# Designing a nanobody against an archaeal MobA-like protein

The target is a MobA-like NTP transferase domain-containing protein from Archaea.

Target sequence: MNYFSLIDRTRQEPPPHERNIMHQLYAIVLAAGNSQRLGQPKAMVPIIMDGQEIPLIKWMVERLEASGITPIVVTNQDLLVPVTFAIPERSVLLNPAPEKGRTGTIQCGLATIISKAKGKRQLNVLIVPVDRPGFSNSTLEVLRHTDSTACPTKDGRGGHPVLITSSDVERIMLAEPETPLRDLISPMRINVADKYLHLNIDTPEDLENLQQIAEELR

Starting nanobody, numbered sequentially along the chain: QVQLVESGGGLVQAGGSLRLSCGASGTTGELLAAGWYRQASGKQRELVASILMNGYPSYADSVKGRFTISRDNAKNTVYLQMNSLKPEDTAVYYCKAVLLRNGRPYSYWGQGTQVTVSS

Computed backbone of the complex, before any changes:
Amino acid sequence: MNYFSLIDRTRQEPPPHERNIMHQLYAIVLAAGNSQRLGQPKAMVPIIMDGQEIPLIKWMVERLEASGITPIVVTNQDLLVPVTFAIPERSVLLNPAPEKGRTGTIQCGLATIISKAKGKRQLNVLIVPVDRPGFSNSTLEVLRHTDSTACPTKDGRGGHPVLITSSDVERIMLAEPETPLRDLISPMRINVADKYLHLNIDTPEDLENLQQIAEELR
Amino acid sequence: QVQLVESGGGLVQAGGSLRLSCGASGTTGELLAAGWYRQASGKQRELVASILMNGYPSYADSVKGRFTISRDNAKNTVYLQMNSLKPEDTAVYYCKAVLLRNGRPYSYWGQGTQVTVSS
């Protein structure tokens, strides 16, 4: 059974407010990693929202969509089916070789985005690791209106999401998948006030923090 | 295996022009990105120009204003127009293309074409 095209059904007409934005903004959600410490994949960790349990990947995708950003989720073979069912009718792509590194996962998402964006002069893309959910909606808006490769920074440390622009998209696409992203881009740092910018979901303690953060980021 | 074939190289005097072309043989796919690289004797291969499917080009500083990358959508061919050539541009020039095939990106290299710029 081929899982690749089961759910890749991107809509042609974005919401009206997205038509007023100078550039359509895609996000590649990196969901190809597993965590041994959590006993389950990071993308599938549960969050309680309004009395309902939803997986982290669903919360992440819905947050991006609410900000007018089109998510493209890239995952691994083991997660393709559960992620596809968690976020029905959204783009879920397989990186068959996630061990080669993040650049390869990003390339999988970029291939689809480049194909969908034909005819557009500029191509800006957010890189959103599923285990780095602590950014605010205001940070997304700052990045949306930034015209060069950039990342949010707090306390002197760069964070996520990372915005990449067309020339860096070209560099990433032409690179070997094993080339570390830090060798391909040099993001401009934008100071933000996000309290949880540096949250990284890796341990059971991080899951408790995630629940509190999800409530605050509503 | 898809193979890219470069052509248009040769010997030219400084100040001259050459146009390189890069075409695919075999099965075609949607071209997502292409780049021209060069490798001078004893040096590492370097990217000099690139272009996305949407037509957005990018250039190394050493060639800006002199080189132009373009594509022909109907022929799935990539070109490098090289003007105001200098002896420092002497190198083997390689085309790299990324094609979308079966929903996945695949990279291909050409075999290279020699460009020699005499003083």
């Amino acid at each position: 059974m081929n899982y690749f095209s089961l759910i890749d059904r991107t809509r042609q007409e974005p919401p009206p407010h997205e038509r007023n934005i100078m550039h359509q903004l895609y996000a590649i959600v990196l969901a190809a990693g597993n965590s041994q410490r959590l006993g389950q994949p990071k993308a599938m960790v549960p969050i309680i929202m309004d009395g309902q349990e939803i997986p982290l990947i669903k919360w992440m995708v819905e947050r991006l969509e609410a900000s007018g950003i089109t998510p493209i989720v890239v995952t691994n073979q083991d997660l393709l089916v559960p992620v596809t069912f968690a976020i029905p009718e959204r783009s879920v792509l397989l990186n068959p070789a996630p061990e080669k590194g993040r650049t390869g996962t990003i390339q999988c998402g970029l291939a689809t985005i480049i194909s969908k964006a034909k005819g557009k002069r500029q191509l800006n893309v957010l890189i959103v690791p599923v285990d780095r959910p602590g950014f605010s909606n205001s940070t997304l808006e700052v990045l949306r209106h930034t015209d060069s490769t950039a990342c949010p920074t707090k306390d002197g440390r760069g964070g996520h999401p990372v915005l990449i622009t067309s020339s860096d998209v070209e560099r990433i696409m032409l690179a070997e998948p094993e080339t570390p992203l830090r060798d391909l881009i040099s993001p401009m740092r934008i100071n933000v006030a996000d309290k949880y910018l540096h949250l990284n979901i890796d341990t059971p303690e991080d899951l408790e923090n995630l629940q509190q953060i999800a409530e605050e980021l509503r | 295996q898809v193979q890219l074939v470069e052509s248009g190289g040769g010997l030219v005097q400084a100040g001259g022009s050459l146009r390189l072309s890069c075409g695919a043989s075999g099965t075609t796919g949607e071209l997502l990105a292409a780049g021209w690289y060069r490798q001078a004797s004893g040096k590492q291969r370097e990217l000099v120009a690139s272009i996305l499917m949407n037509g957005y080009p990018s250039y190394a500083d050493s060639v800006k204003g002199r080189f132009t990358i373009s594509r022909d959508n109907a022929k799935n061919t990539v070109y490098l127009q090289m003007n105001s050539l200098k002896p420092e541009d002497t190198a083997v020039y390689y085309c790299k293309a990324v094609l979308l095939r079966n929903g996945r990106p695949y990279s291909y290299w050409g075999q290279g074409t020699q460009v020699t710029v005499s003083s």

All structures and binding effects here come from computation, not from measurement.

## 1. L52K, Y56I and P105M

Problem: Categorise L52K, Y56I and P105M together: affinity-enhancing, affinity-reducing, or affinity-neutral.

Solution: Affinity-reducing, by prediction. In the starting binder, CDR2 residue L52 rests on target V169 and E170, and Y56 on target S166 and S167, while P105 in CDR3 meets target A111 and M173. The mutant cannot be placed reliably on the target. A charge beside nonpolar V169 may be costly, but no single change can be blamed.

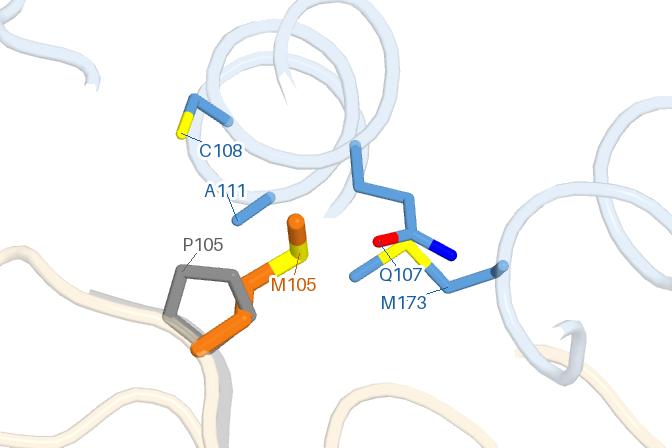
P105M near target Q107, C108, A111 and M173, with the mutant overlaid on the earlier pose, the old side chain gray, the new one orange and target residues blue. Each close-up shows one of several predicted models, with close polar atoms joined by dashes; the discussion ignores those that don't recur across predictions.

## 2. R101I

Problem: Rate R101I as a modification to the nanobody's binding.

Solution: Neutral, the prediction suggests. Neither arginine nor isoleucine keeps a steady contact from this CDR3 position, which probably explains why losing the charge matters little. The starting design remains the running best.

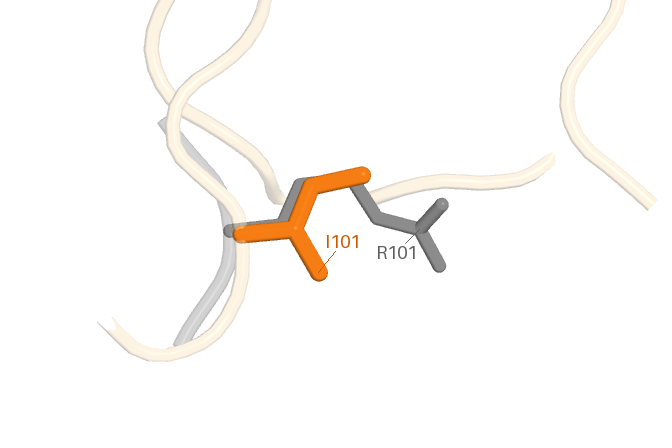
R101I, with no target residue close enough to draw.

## 3. M53W, Y56F and R104N

Problem: Rate the combination M53W, Y56F and R104N: helps, hurts, or neutral?

Solution: It hurts predicted binding. Binder M53 in CDR2 originally lies against target I114, S115 and K118, Y56 against target S166 and S167, and R104 in CDR3 against target P96. The mutant's binding geometry is uncertain. Tryptophan may be too bulky to replace methionine, though the other changes could also be responsible.

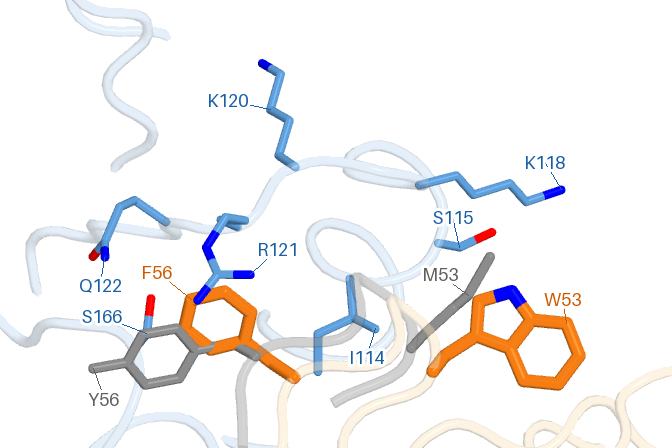
Y56F and M53W with target I114, S115, K118, R121, Q122 and S166.

## 4. A34W

Problem: Does the A34W mutant show enhanced affinity over the running best?

Solution: No, predicted affinity is diminished. Binder A34 in CDR1 only grazes target L174, and with tryptophan no dependable complex emerges. Presumably there is too little room for a large ring, either at the interface or within the nanobody.

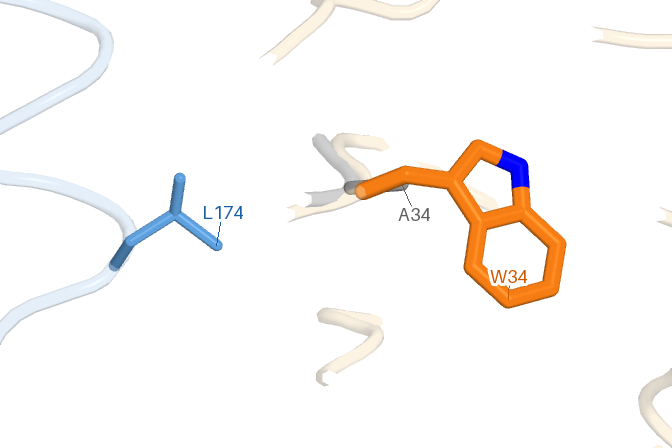
A34W beside target L174.

## 5. A33V, Y56F and L100F

Problem: Do A33V, Y56F and L100F strengthen binding to the target?

Solution: Yes, predicted binding is far stronger, and this mutant becomes the running best. In CDR1, binder A33 rests only on target L174, whereas V33 also reaches E170 and M173. In CDR3, F100 settles against target A111 and S115, which leucine merely brushed. Binder F56, lacking tyrosine's hydroxyl, keeps target S166 and trades S167 for R121 and Q122.

Neighbours shift too: binder L52 exchanges target V169 for I114 and L123, and binder E30 loses its hydrogen bond to target S115. Larger nonpolar side chains plausibly fit the target's helices more closely, but the credit belongs to the changes as a group.

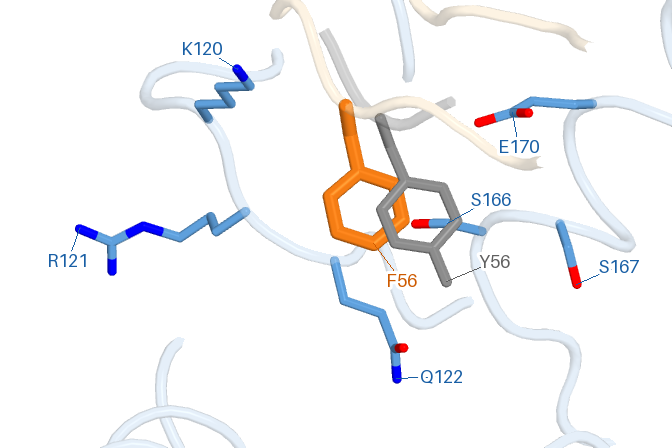
Y56F among target K120, R121, Q122, S166, S167 and E170.

## 6. N102R

Problem: Is N102R affinity-enhancing, affinity-reducing, or affinity-neutral?

Solution: Affinity-reducing, as computed. Neither side chain at this CDR3 position holds on to the target, and elsewhere binder M53 even gains packing against target I114. The contacts do not explain the loss.

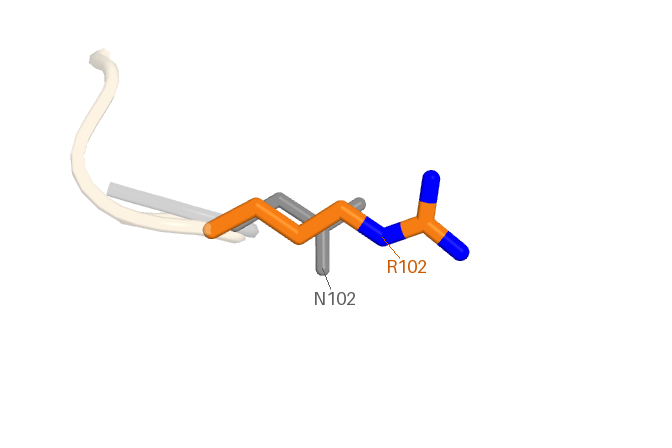
N102R, with no target residue near enough to show.

## 7. S58R

Problem: How would you rate the effect of S58R on binding?

Solution: Harmful, according to the prediction. Binder S58 in CDR2 touches target S167 and hydrogen-bonds to E170. Arginine keeps S167 and forms a salt bridge with E170, while binder E30 gains polar contacts with target S115 and K118. However, binder L32, L47 and L52 lose their packing against target S115, L174 and L123, respectively. Accommodating the long side chain may cost more than the new charge pairs repay.

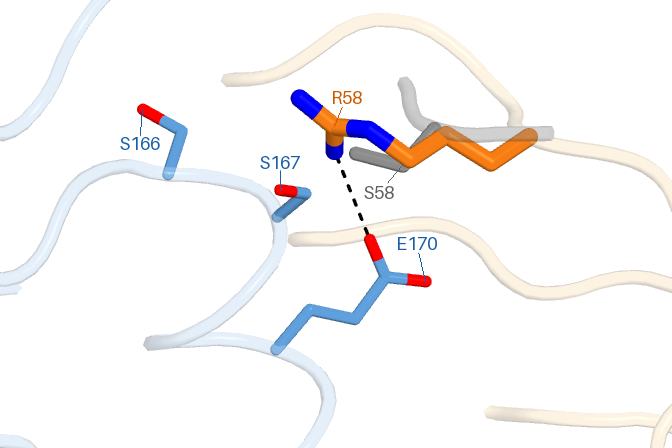
S58R with target S166, S167 and E170.

## 8. P57A

Problem: Does P57A help, hurt, or make no difference?

Solution: It helps predicted binding and is carried forward. Binder P57 in CDR2 skims target K120 and E170, and alanine skims only E170, so direct contacts do not account for the gain. Removing proline's backbone constraint may let the loop sit more comfortably.

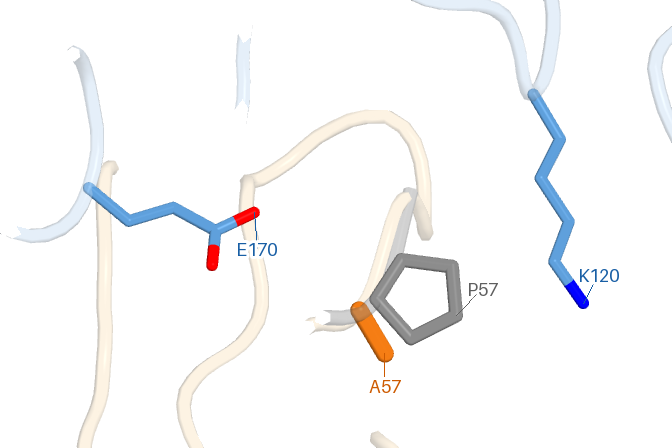
P57A near target K120 and E170.

## 9. M53L

Problem: Is affinity enhanced over the running best in the M53L mutant?

Solution: Yes, modelled affinity is enhanced, and M53L joins the running best. By now binder M53 makes only glancing contact with target I114 and S115, whereas leucine nestles against I114 and K118. Binder E30 gains a hydrogen bond to target S115 and a salt bridge with K118, and the backbone of binder I51 hydrogen-bonds to target E170. Contacts with target L123 and G119 are lost. The compact, branched leucine seems to seat CDR2 better.

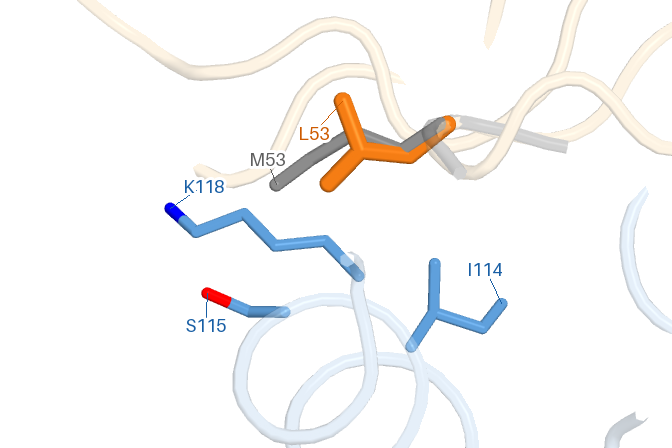
M53L with target I114, S115 and K118.

## 10. L52Q, K96H and F100H

Problem: Do L52Q, K96H and F100H make the nanobody bind more strongly?

Solution: No, predicted binding gets far weaker. In the running best, L52 covers target S166, V169 and E170, and F100 covers target A111, T112 and S115. Binder K96 in CDR3 hydrogen-bonds to the backbone of target L174 and forms a salt bridge with E176. The mutant yields no trustworthy arrangement. It makes nonpolar positions polar and replaces lysine with a shorter, mostly uncharged residue, any of which could contribute.

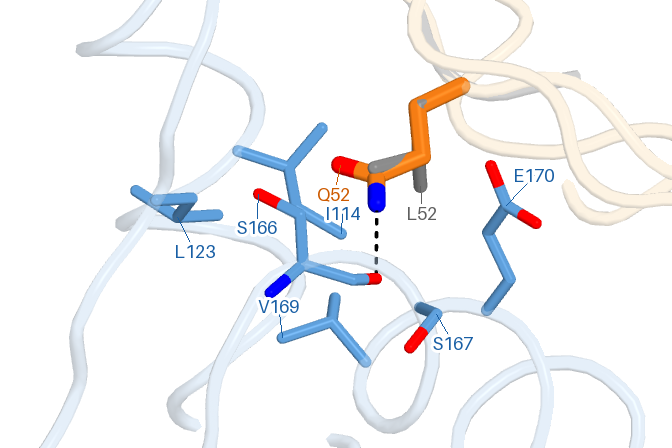
L52Q among target I114, L123, S166, V169 and E170.

## 11. S50M, I51L and F56L

Problem: Categorise the set S50M, I51L and F56L as enhancing, reducing, or neutral for affinity.

Solution: Strongly affinity-reducing, by prediction. In CDR2, both S50 and the backbone of I51 hydrogen-bond to target E170. The mutant loses these bonds, although the backbone of binder L52 picks one up. Binder M50 instead leans on target E170, R171 and L174, and L56 lacks phenylalanine's contact with target S167. Replacing a hydroxyl beside a carboxylate with a nonpolar chain is a plausible cost, but it is not tested alone.

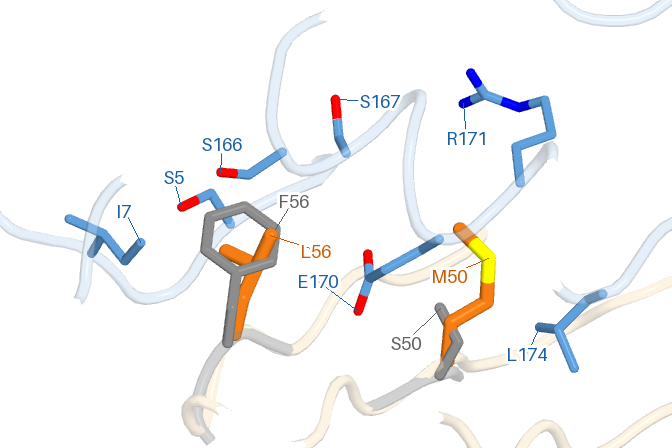
F56L and S50M with target S166, S167, E170, R171 and L174.

## 12. P105G

Problem: Rate P105G for its effect on binding.

Solution: It is expected to be harmful. Binder P105 sits against target C108 and A111, while glycine scarcely reaches A111. Losing the ring removes a nonpolar surface and probably loosens CDR3 as well.

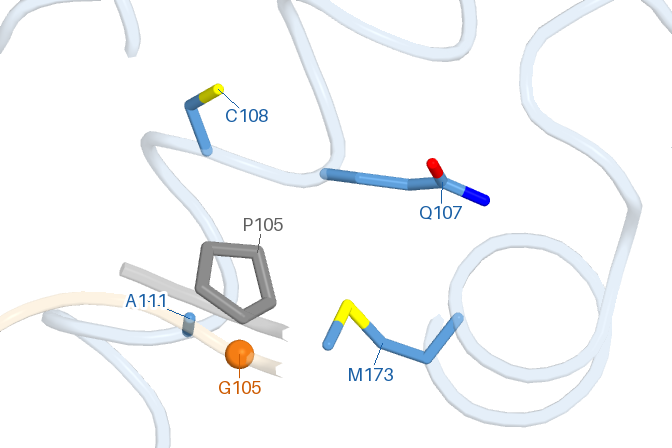
P105G near target Q107, C108, A111 and M173.

## 13. F56K

Problem: Rate F56K: helps, hurts, or neutral?

Solution: It hurts computed binding. Binder F56 spreads across target S166, S167 and E170. Lysine keeps S166 and forms a salt bridge with E170, but gives up S167. Binder I51 also loses its backbone bond to target E170, and binder N54 its packing against target K118. A flexible charged chain appears to be a poor substitute for the flat ring.

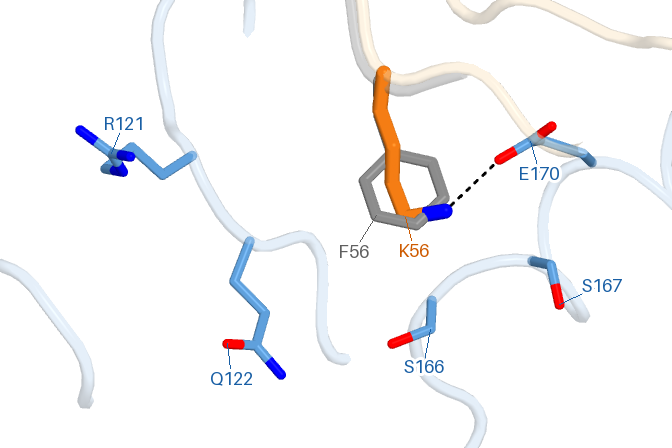
F56K with target R121, Q122, S166, S167 and E170.

## 14. N54I

Problem: Does the N54I mutant show higher affinity than the running best?

Solution: No, predicted affinity is comparable, so N54 stays. This CDR2 asparagine touches target K118 and hydrogen-bonds to the backbone of K120. Isoleucine lies against target A117 and Q122 instead, and binder L47 loses target L174. The gains and losses may roughly cancel.

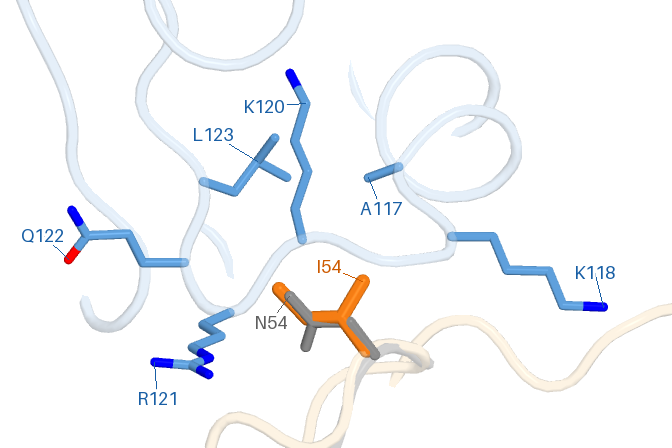
N54I among target A117, K118, K120 and Q122.

## 15. L52T, L53E and S58H

Problem: Do L52T, L53E and S58H strengthen the binder's hold on the target?

Solution: No, modelled binding gets much weaker. Binder T52 keeps target E170 but loses S166 and V169, and E53 keeps target K118 but loses I114. Binder H58 still hydrogen-bonds to target E170, though the backbone of I51 no longer does. Lost nonpolar packing is a likely cause, but the separate effects are unknown.

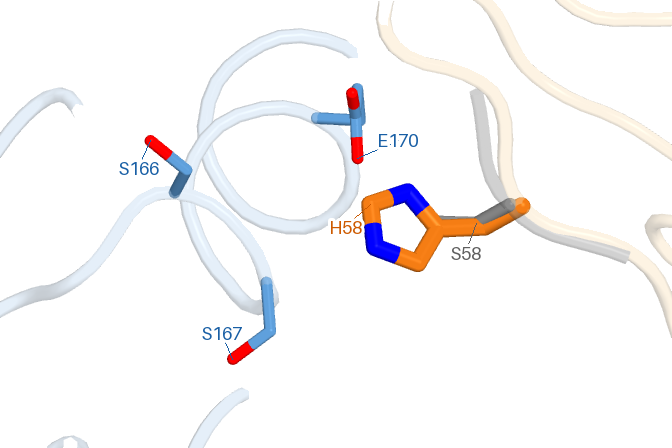
S58H beside target S166, S167 and E170.

## 16. L52M

Problem: Categorise L52M: affinity-enhancing, affinity-reducing, or affinity-neutral.

Solution: Affinity-neutral, as predicted, so L52 stays. Methionine preserves leucine's contacts with target S166, V169 and E170, reaches I114 and L123, and adds a hydrogen bond from its backbone to E170. The site seems to accept either nonpolar chain, and extra contacts need not bring an advantage.

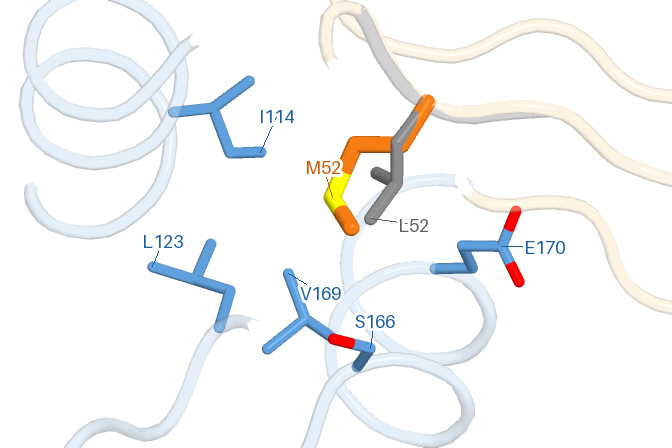
L52M among target I114, L123, S166, V169 and E170.

## The resulting design

The overall best is mutant 9, which carries A33V, M53L, Y56F, P57A and L100F. It has a confidently modelled interface and is predicted to bind far better than the starting nanobody.

Final sequence: QVQLVESGGGLVQAGGSLRLSCGASGTTGELLVAGWYRQASGKQRELVASILLNGFASYADSVKGRFTISRDNAKNTVYLQMNSLKPEDTAVYYCKAVLFRNGRPYSYWGQGTQVTVSS

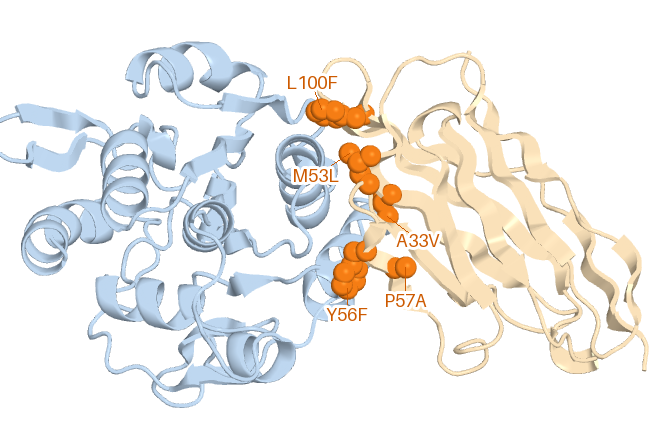
The whole final complex, with the target pale blue, the binder pale orange and side chains that differ from the start as orange spheres.

## What this target wants from a binder

The predictions favour nonpolar side chains against two helical patches. Binder L32, L53, F100 and P105 cover the patch around target A111, I114 and S115, with leucine preferred to methionine at 53 and proline to glycine at 105. Binder V33, L47, L52, F56 and V98 cover the patch from target S166 to L174. Here leucine or methionine suits position 52, and an aromatic ring suits 56. The gain from V33, F56 and F100 over the starting residues is shown only jointly.

Polar contacts complete the modelled interface. Target E170 takes hydrogen bonds from the binder's small S50 and S58 and from the backbone of I51, while binder K96 pairs with target E176 and binder E30 with target K118. At the binder's margins, alanine is favoured over proline at 57, and isoleucine is tolerated at 54 and 101.

The predictions argue against tryptophan at binder position 34, arginine at 102 and, on the evidence of combined changes only, polar replacements at 52, 53 and 100. They also discourage reaching for target E170 with a long, positively charged side chain from 56 or 58, where the salt bridge forms but packing is lost and predicted binding falls.